Mutating a nanobody against a Methanobrevibacter DUF5615 protein

The target was a DUF5615 domain-containing protein from Methanobrevibacter, possibly a single domain of it: MVVFNMEFICPVLGEGDERDFIAIGHAENFKIAVFTDLDMYHEGCKYLGVSGYEPIKVSDKLFKDLAKKDDEFTGIIVNIHNEKKIINKEELERL

The starting binder was a nanobody (VHH) of 119 residues: QVQLQESGGGLVQAGGSLRLSCAASGSDFSFNVMGWYRQAPGKLRELVAAINIDGVINYADSVKGRFTISRDNAKNTVYLQMNSLKAEDTAVYYCNALLKLSGRFLEYWGQGTQVTVSS

Residues are numbered sequentially along each chain, not by an antibody scheme. Every structure and binding effect described here was predicted by computation, and none was measured.

The site on the target combined a loop running from D20 to A27, the nearby F30, a helical stretch from K46 to L48, and further loop residues including V50, Y53, I80 to N82, and K84. In the starting model, the binder's V33 (CDR1) and its A50 and N58 (CDR2) gathered around target Y47. Also in CDR2, V56 rested on target K46, and N52 hydrogen-bonded to the helix backbone. In the framework, Y37 met target Y47 and K84, and binder L47 lay against target N82. CDR3 residues R104 to E107 ran along target I22 to A27, with side chains reaching target F30, L48, V50 and K84.

Each step mutated the best design so far, called the reference, and was compared with it. Mutated positions always belong to the binder.

The first step, G to A at position 103 in CDR3, left computed binding about the same. Neither residue held a lasting contact with the target. Binder R104 lost its hydrogen bond to the backbone of target A27 at no evident net cost, and the starting design remained the reference.

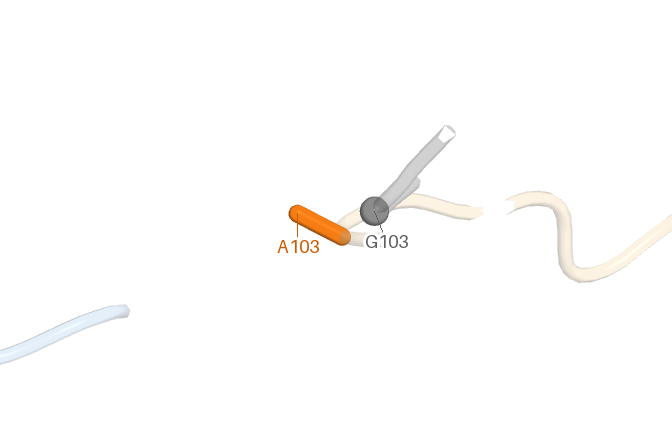
G to A at position 103, with no target residue near enough to draw; close-ups show the old side chain in gray, the new one in orange and target residues in blue. These views use one predicted model apiece and draw its polar contacts as dashes; a bond that most other predictions lack is treated as absent in the text.

K to Q at position 100 in CDR3 was predicted to stabilize the complex. The lysine had only grazed target V50 and Y53, and the glutamine made no persistent contact, while binder R104 lost its bond to the target A27 backbone. Removing a charge beside largely nonpolar residues may have helped, though no new contact accounted for the gain. Q100 was carried forward.

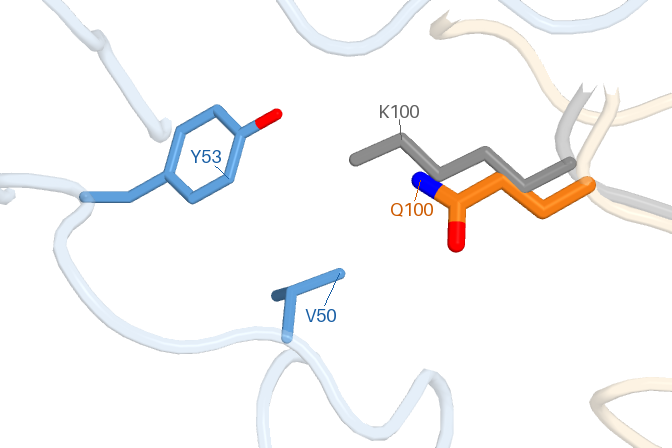
K to Q at position 100, with target V50 and Y53.

With R to K at position 104 in CDR3, computed binding went down. Arginine had lain against target A23, H26 and A27 and hydrogen-bonded to the H26 backbone, whereas lysine merely brushed A23 and A27. Both are positively charged, so fit against this loop seemed to matter more than charge. The reference kept R104.

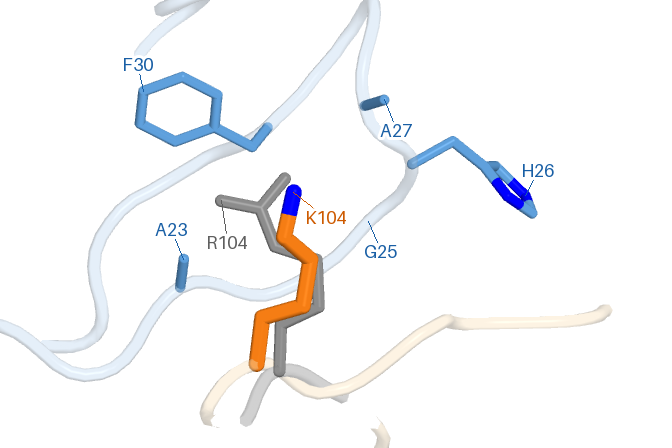
R to K at position 104, with target A23, H26, A27 and F30.

The next step paired N to H at position 32 in CDR1 with R to Y at position 104, and was predicted to destabilize the complex greatly. Binder N32 had been in marginal contact with target L48, and R104 had covered target A23, H26 and A27. The variant could not be placed reliably on the target, so its contacts were unknown and neither mutation could be singled out. Both were dropped.

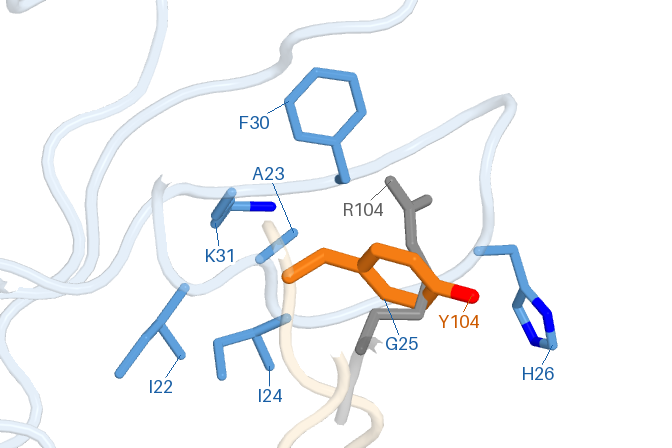
R to Y at position 104, overlaid on the reference pose, with target I22 to H26, F30 and K31.

R to L at position 104 raised computed binding by a large margin. Leucine gave up the hydrogen bond to the target H26 backbone but still sat against A23, H26 and A27. Around it, backbone hydrogen bonds formed between binder G103 and target A23 and between binder E107 and target G25. Binder Y37 exchanged its bonds to target Y47 and the I80 backbone for a bond to K84. A compact nonpolar side chain plausibly suited the target's alanines and let the backbones pair more closely. This variant became the reference.

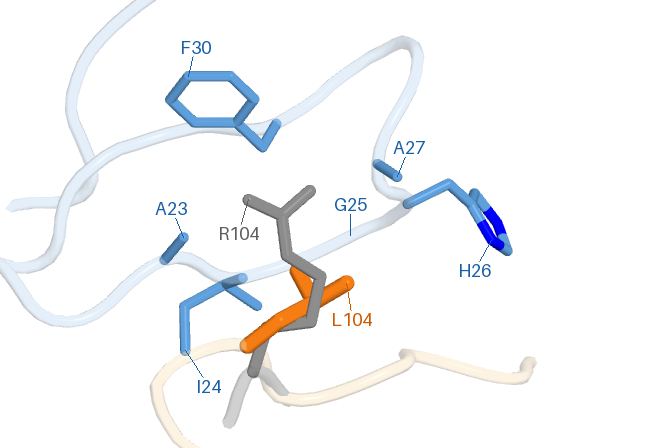
R to L at position 104, with target A23 to A27 and F30.

G to R at position 103 made no appreciable difference to computed binding. The backbone bond with target A23 survived, and the arginine reached target D20 to form a salt bridge. The cost of ordering a long side chain and stripping water from the charges may have cancelled that attraction. The reference kept its glycine.

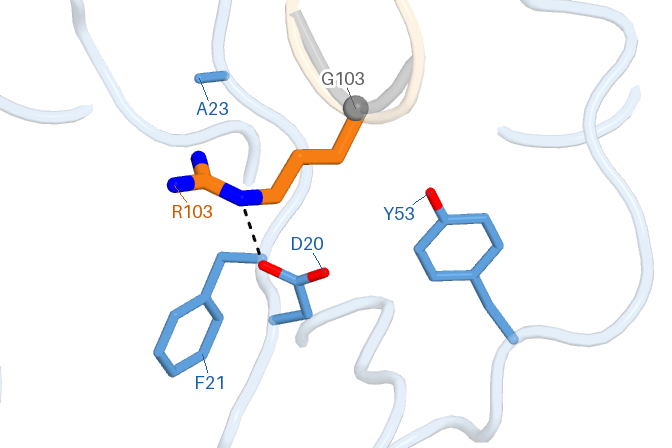
G to R at position 103, with target D20, F21, A23 and Y53.

V to T at position 56 in CDR2 was predicted to destabilize the complex. Both residues leaned on target K46, so the contacts did not explain the loss. Threonine has a hydroxyl where valine has a methyl, which may be a poorer partner for the hydrocarbon stem of a lysine. V56 stayed.

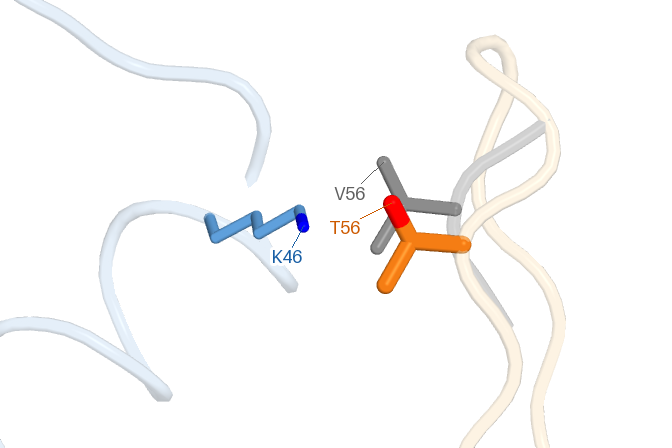
V to T at position 56, with target K46.

Computed binding fell sharply after F to H at position 105 in CDR3. The phenylalanine ring had nestled among target I22, I24, L48 and V50, while its backbone paired with A23 and G25. With histidine, no trustworthy arrangement of the complex emerged. A smaller, polar ring was probably a poor match for that hydrophobic cluster, and the mutation was discarded.

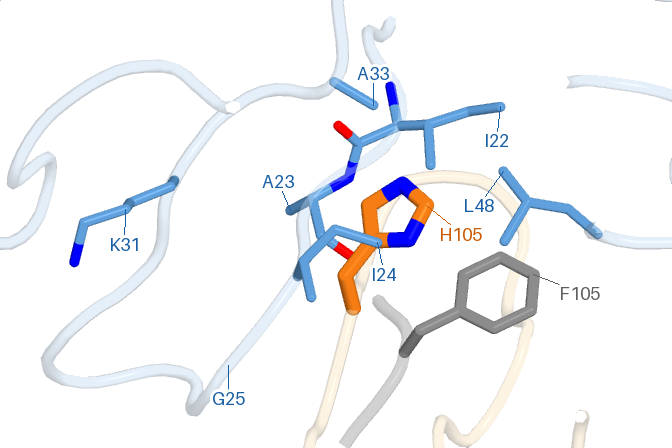
F to H at position 105, overlaid on the reference pose, with target I22 to G25 and L48.

V to W at position 56, made together with E to Y at position 107 in CDR3, was predicted to destabilize the complex severely. In the reference, V56 touched target K46, and E107 lay on target I24, paired with the G25 backbone and formed a salt bridge with K84. The variant's placement was too uncertain to read contacts from. Added bulk at either position or the loss of the negative charge could have been responsible, and neither mutation was kept.

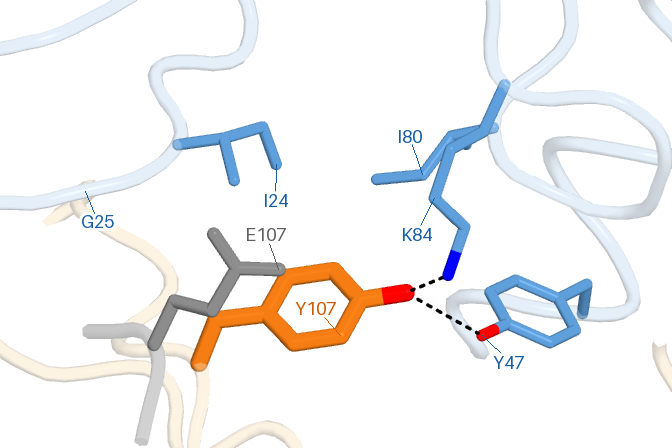
E to Y at position 107, with target I24, G25, Y47, I80 and K84.

After L to E at position 106 in CDR3, computed binding went up. Glutamate, like leucine, only skimmed target G25 and H26, but binder Y108 now settled against H26. A position so lightly engaged probably faced water, which would suit a charged side chain, and the Y108 contact may also have contributed. E106 joined the reference.

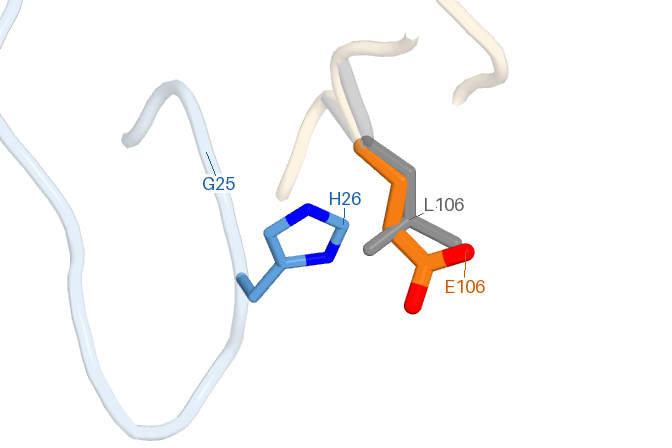
L to E at position 106, with target G25 and H26.

A step combining F to S at position 29 in CDR1 with G to A at position 103 was predicted to stabilize the complex. Position 29 had no lasting target contact with either residue. In this reference, binder G103 only brushed target F21 and A23, whereas alanine made a backbone hydrogen bond with A23. Alanine may have steadied the loop, and serine may have removed an exposed hydrophobic group. Alanine alone had been neutral earlier, but in a different sequence, so the credit could not be assigned. Both mutations were carried forward.

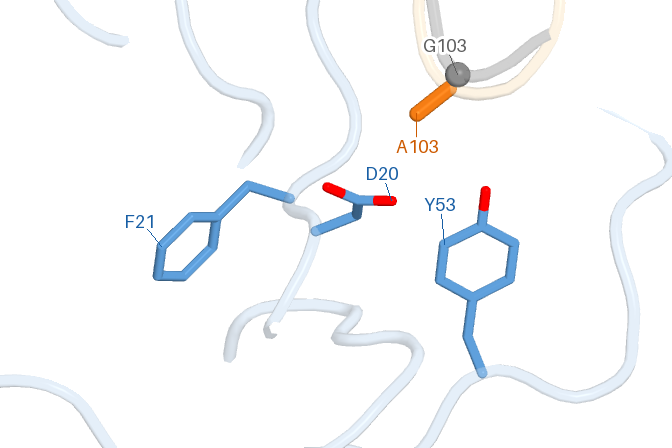
G to A at position 103, with target D20, F21 and Y53.

L to V at position 104 lowered computed binding. Leucine had rested on target A23, H26 and A27, but valine made only glancing contact with A23 and G25. Valine is shorter and branches closer to the backbone, which suggested that this position needed reach as well as nonpolar character. L104 was retained.

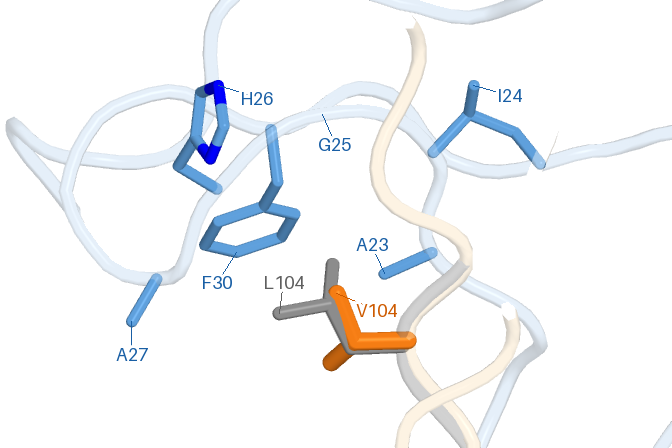
L to V at position 104, with target A23 to A27 and F30.

E to H at position 106 was predicted to destabilize the complex. Histidine engaged target H26 more fully than glutamate had, and binder L104 picked up target I24, but binder Y37 lost its hydrogen bond to target K84. That loss, or the removal of the negative charge, may have outweighed the extra packing. The reference kept E106.

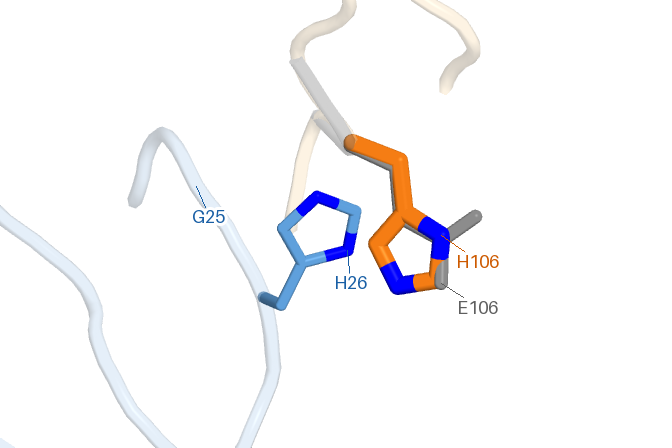
E to H at position 106, with target G25 and H26.

Computed binding was essentially unchanged by L to V at position 101 in CDR3. Neither side chain engaged the target consistently. Binder L104 gained a contact with target I24 without evident benefit, and the mutation was not adopted.

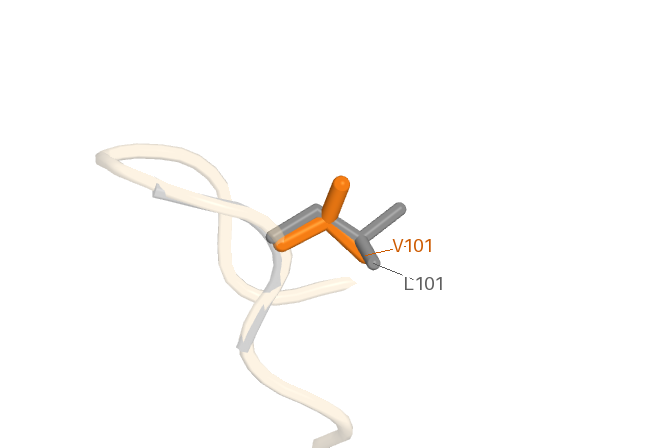
L to V at position 101, with no target residue near enough to draw.

F to I at position 31 in CDR1 had no clear effect on predicted stability. The position stayed out of steady contact with the target in both designs, which probably explained why it tolerated a different hydrophobic residue. The reference stood.

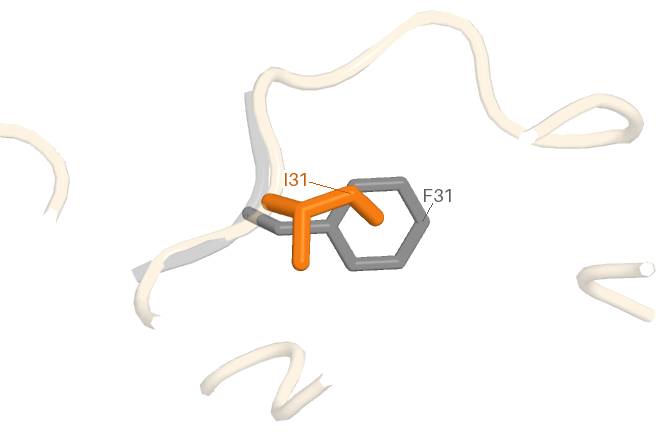
F to I at position 31, with no target residue within drawing range.

When F to M at position 105 was tried, computed binding went down. Methionine preserved the backbone pairing with target A23 and G25 and still touched I24 and L48, but no longer packed against I22 or V50. A flexible nonpolar chain apparently suited the cluster better than histidine had, yet filled it less well than the broad phenyl ring. F105 remained.

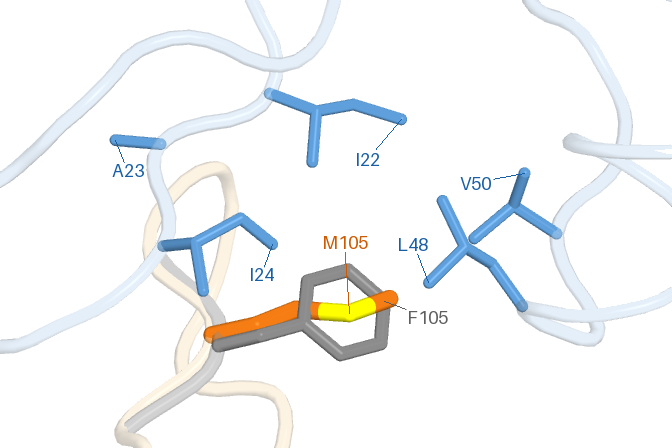
F to M at position 105, with target I22, A23, I24, L48 and V50.

E to L at position 107 was predicted to destabilize the complex strongly. Leucine kept the contact with target I24 and the backbone hydrogen bonds to G25 and H26, but could not form the salt bridge with K84. With the other contacts intact, that charge pair was the likeliest source of the difference. The glutamate was retained.

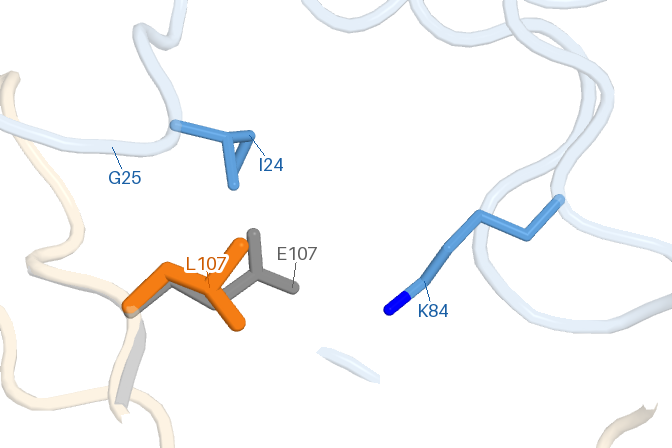
E to L at position 107, with target I24, G25 and K84.

Together, F to I at position 31 and L to V at position 101 left computed binding about where it was. Neither position held on to the target before or after, and binder L104 again picked up target I24. Mutations that had been neutral separately were also neutral in combination, and the reference did not change.

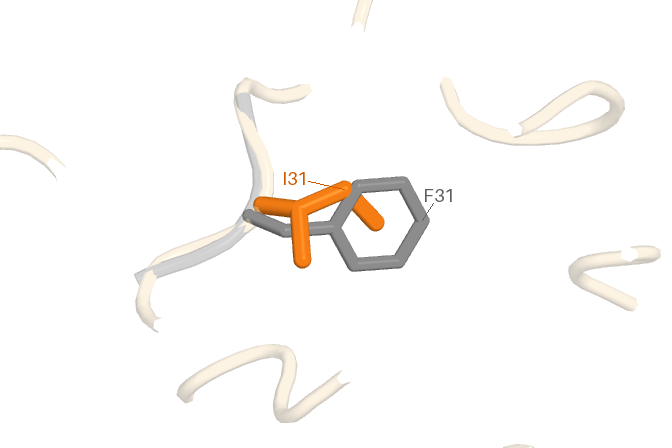
F to I at position 31 in the double mutant, with no target residue near enough to draw.

A to I at position 50 in CDR2, combined with L to H at position 104, sent computed binding far down. Isoleucine kept the contact with target Y47 and added H81, while histidine held target A23 but lost H26 and A27. The backbone bonds from binder A103 to target A23 and from binder E107 to target G25 disappeared. In the framework, Y37 switched its hydrogen bond from target K84 to the I80 backbone, binder L47 met target N82, and binder N96 bonded to target K84. The new contacts apparently could not make up for a loosened CDR3, though either mutation might have caused the shift. Both were rejected.

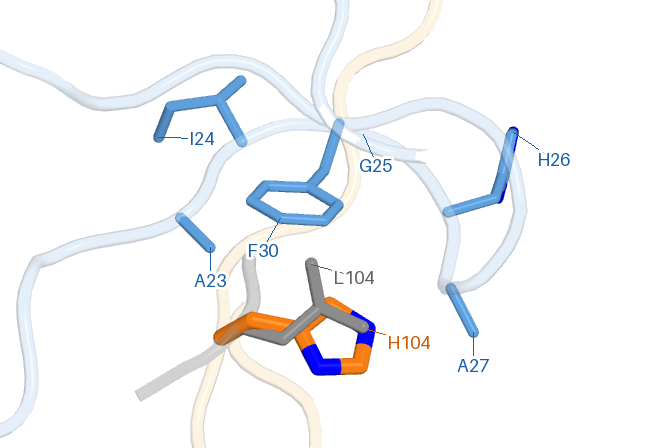
L to H at position 104, with target A23 to A27 and F30.

The best design overall carried F to S at position 29, K to Q at position 100, G to A at position 103, R to L at position 104 and L to E at position 106. Its computed binding was far above that of the start, and its interface was predicted with confidence.

Its sequence was: QVQLQESGGGLVQAGGSLRLSCAASGSDSSFNVMGWYRQAPGKLRELVAAINIDGVINYADSVKGRFTISRDNAKNTVYLQMNSLKAEDTAVYYCNALLQLSALFEEYWGQGTQVTVSS

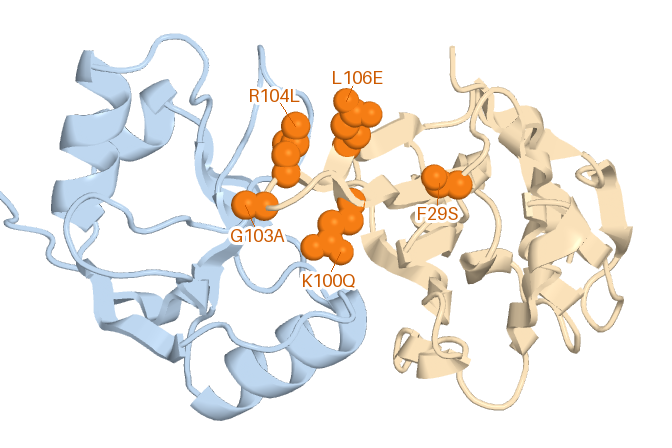
The whole final complex, with the target in pale blue, the binder in pale orange and the side chains that differ from the start as orange spheres.

Against this target, the predictions favored a CDR3 whose backbone, at positions 103, 105 and 107, paired with target A23 and G25, and whose side chains matched the surfaces alongside. Position 104 did best with leucine, nonpolar and long enough to cover target A23, H26 and A27. Position 105 did best with phenylalanine, spanning target I22, I24, L48 and V50. Position 107 called for glutamate to pair with target K84, which binder Y37 also engaged. At the target helix, valine was preferred to threonine at binder position 56. Binder V33, A50, N52 and N58 completed the contact around target Y47, although none was tested alone.

At the margins, the predictions preferred glutamine to lysine at position 100, and glutamate to leucine or histidine at position 106, with binder Y108 resting on target H26. Serine at 29 and alanine at 103 were favored as a pair, while the hydrophobic swaps at 31 and 101 made little difference. The predictions argued against a positive or shortened side chain at 104, a polar or slimmer one at 105, and loss of the negative charge at 107. Added contacts, even a salt bridge to target D20, did not reliably raise computed binding.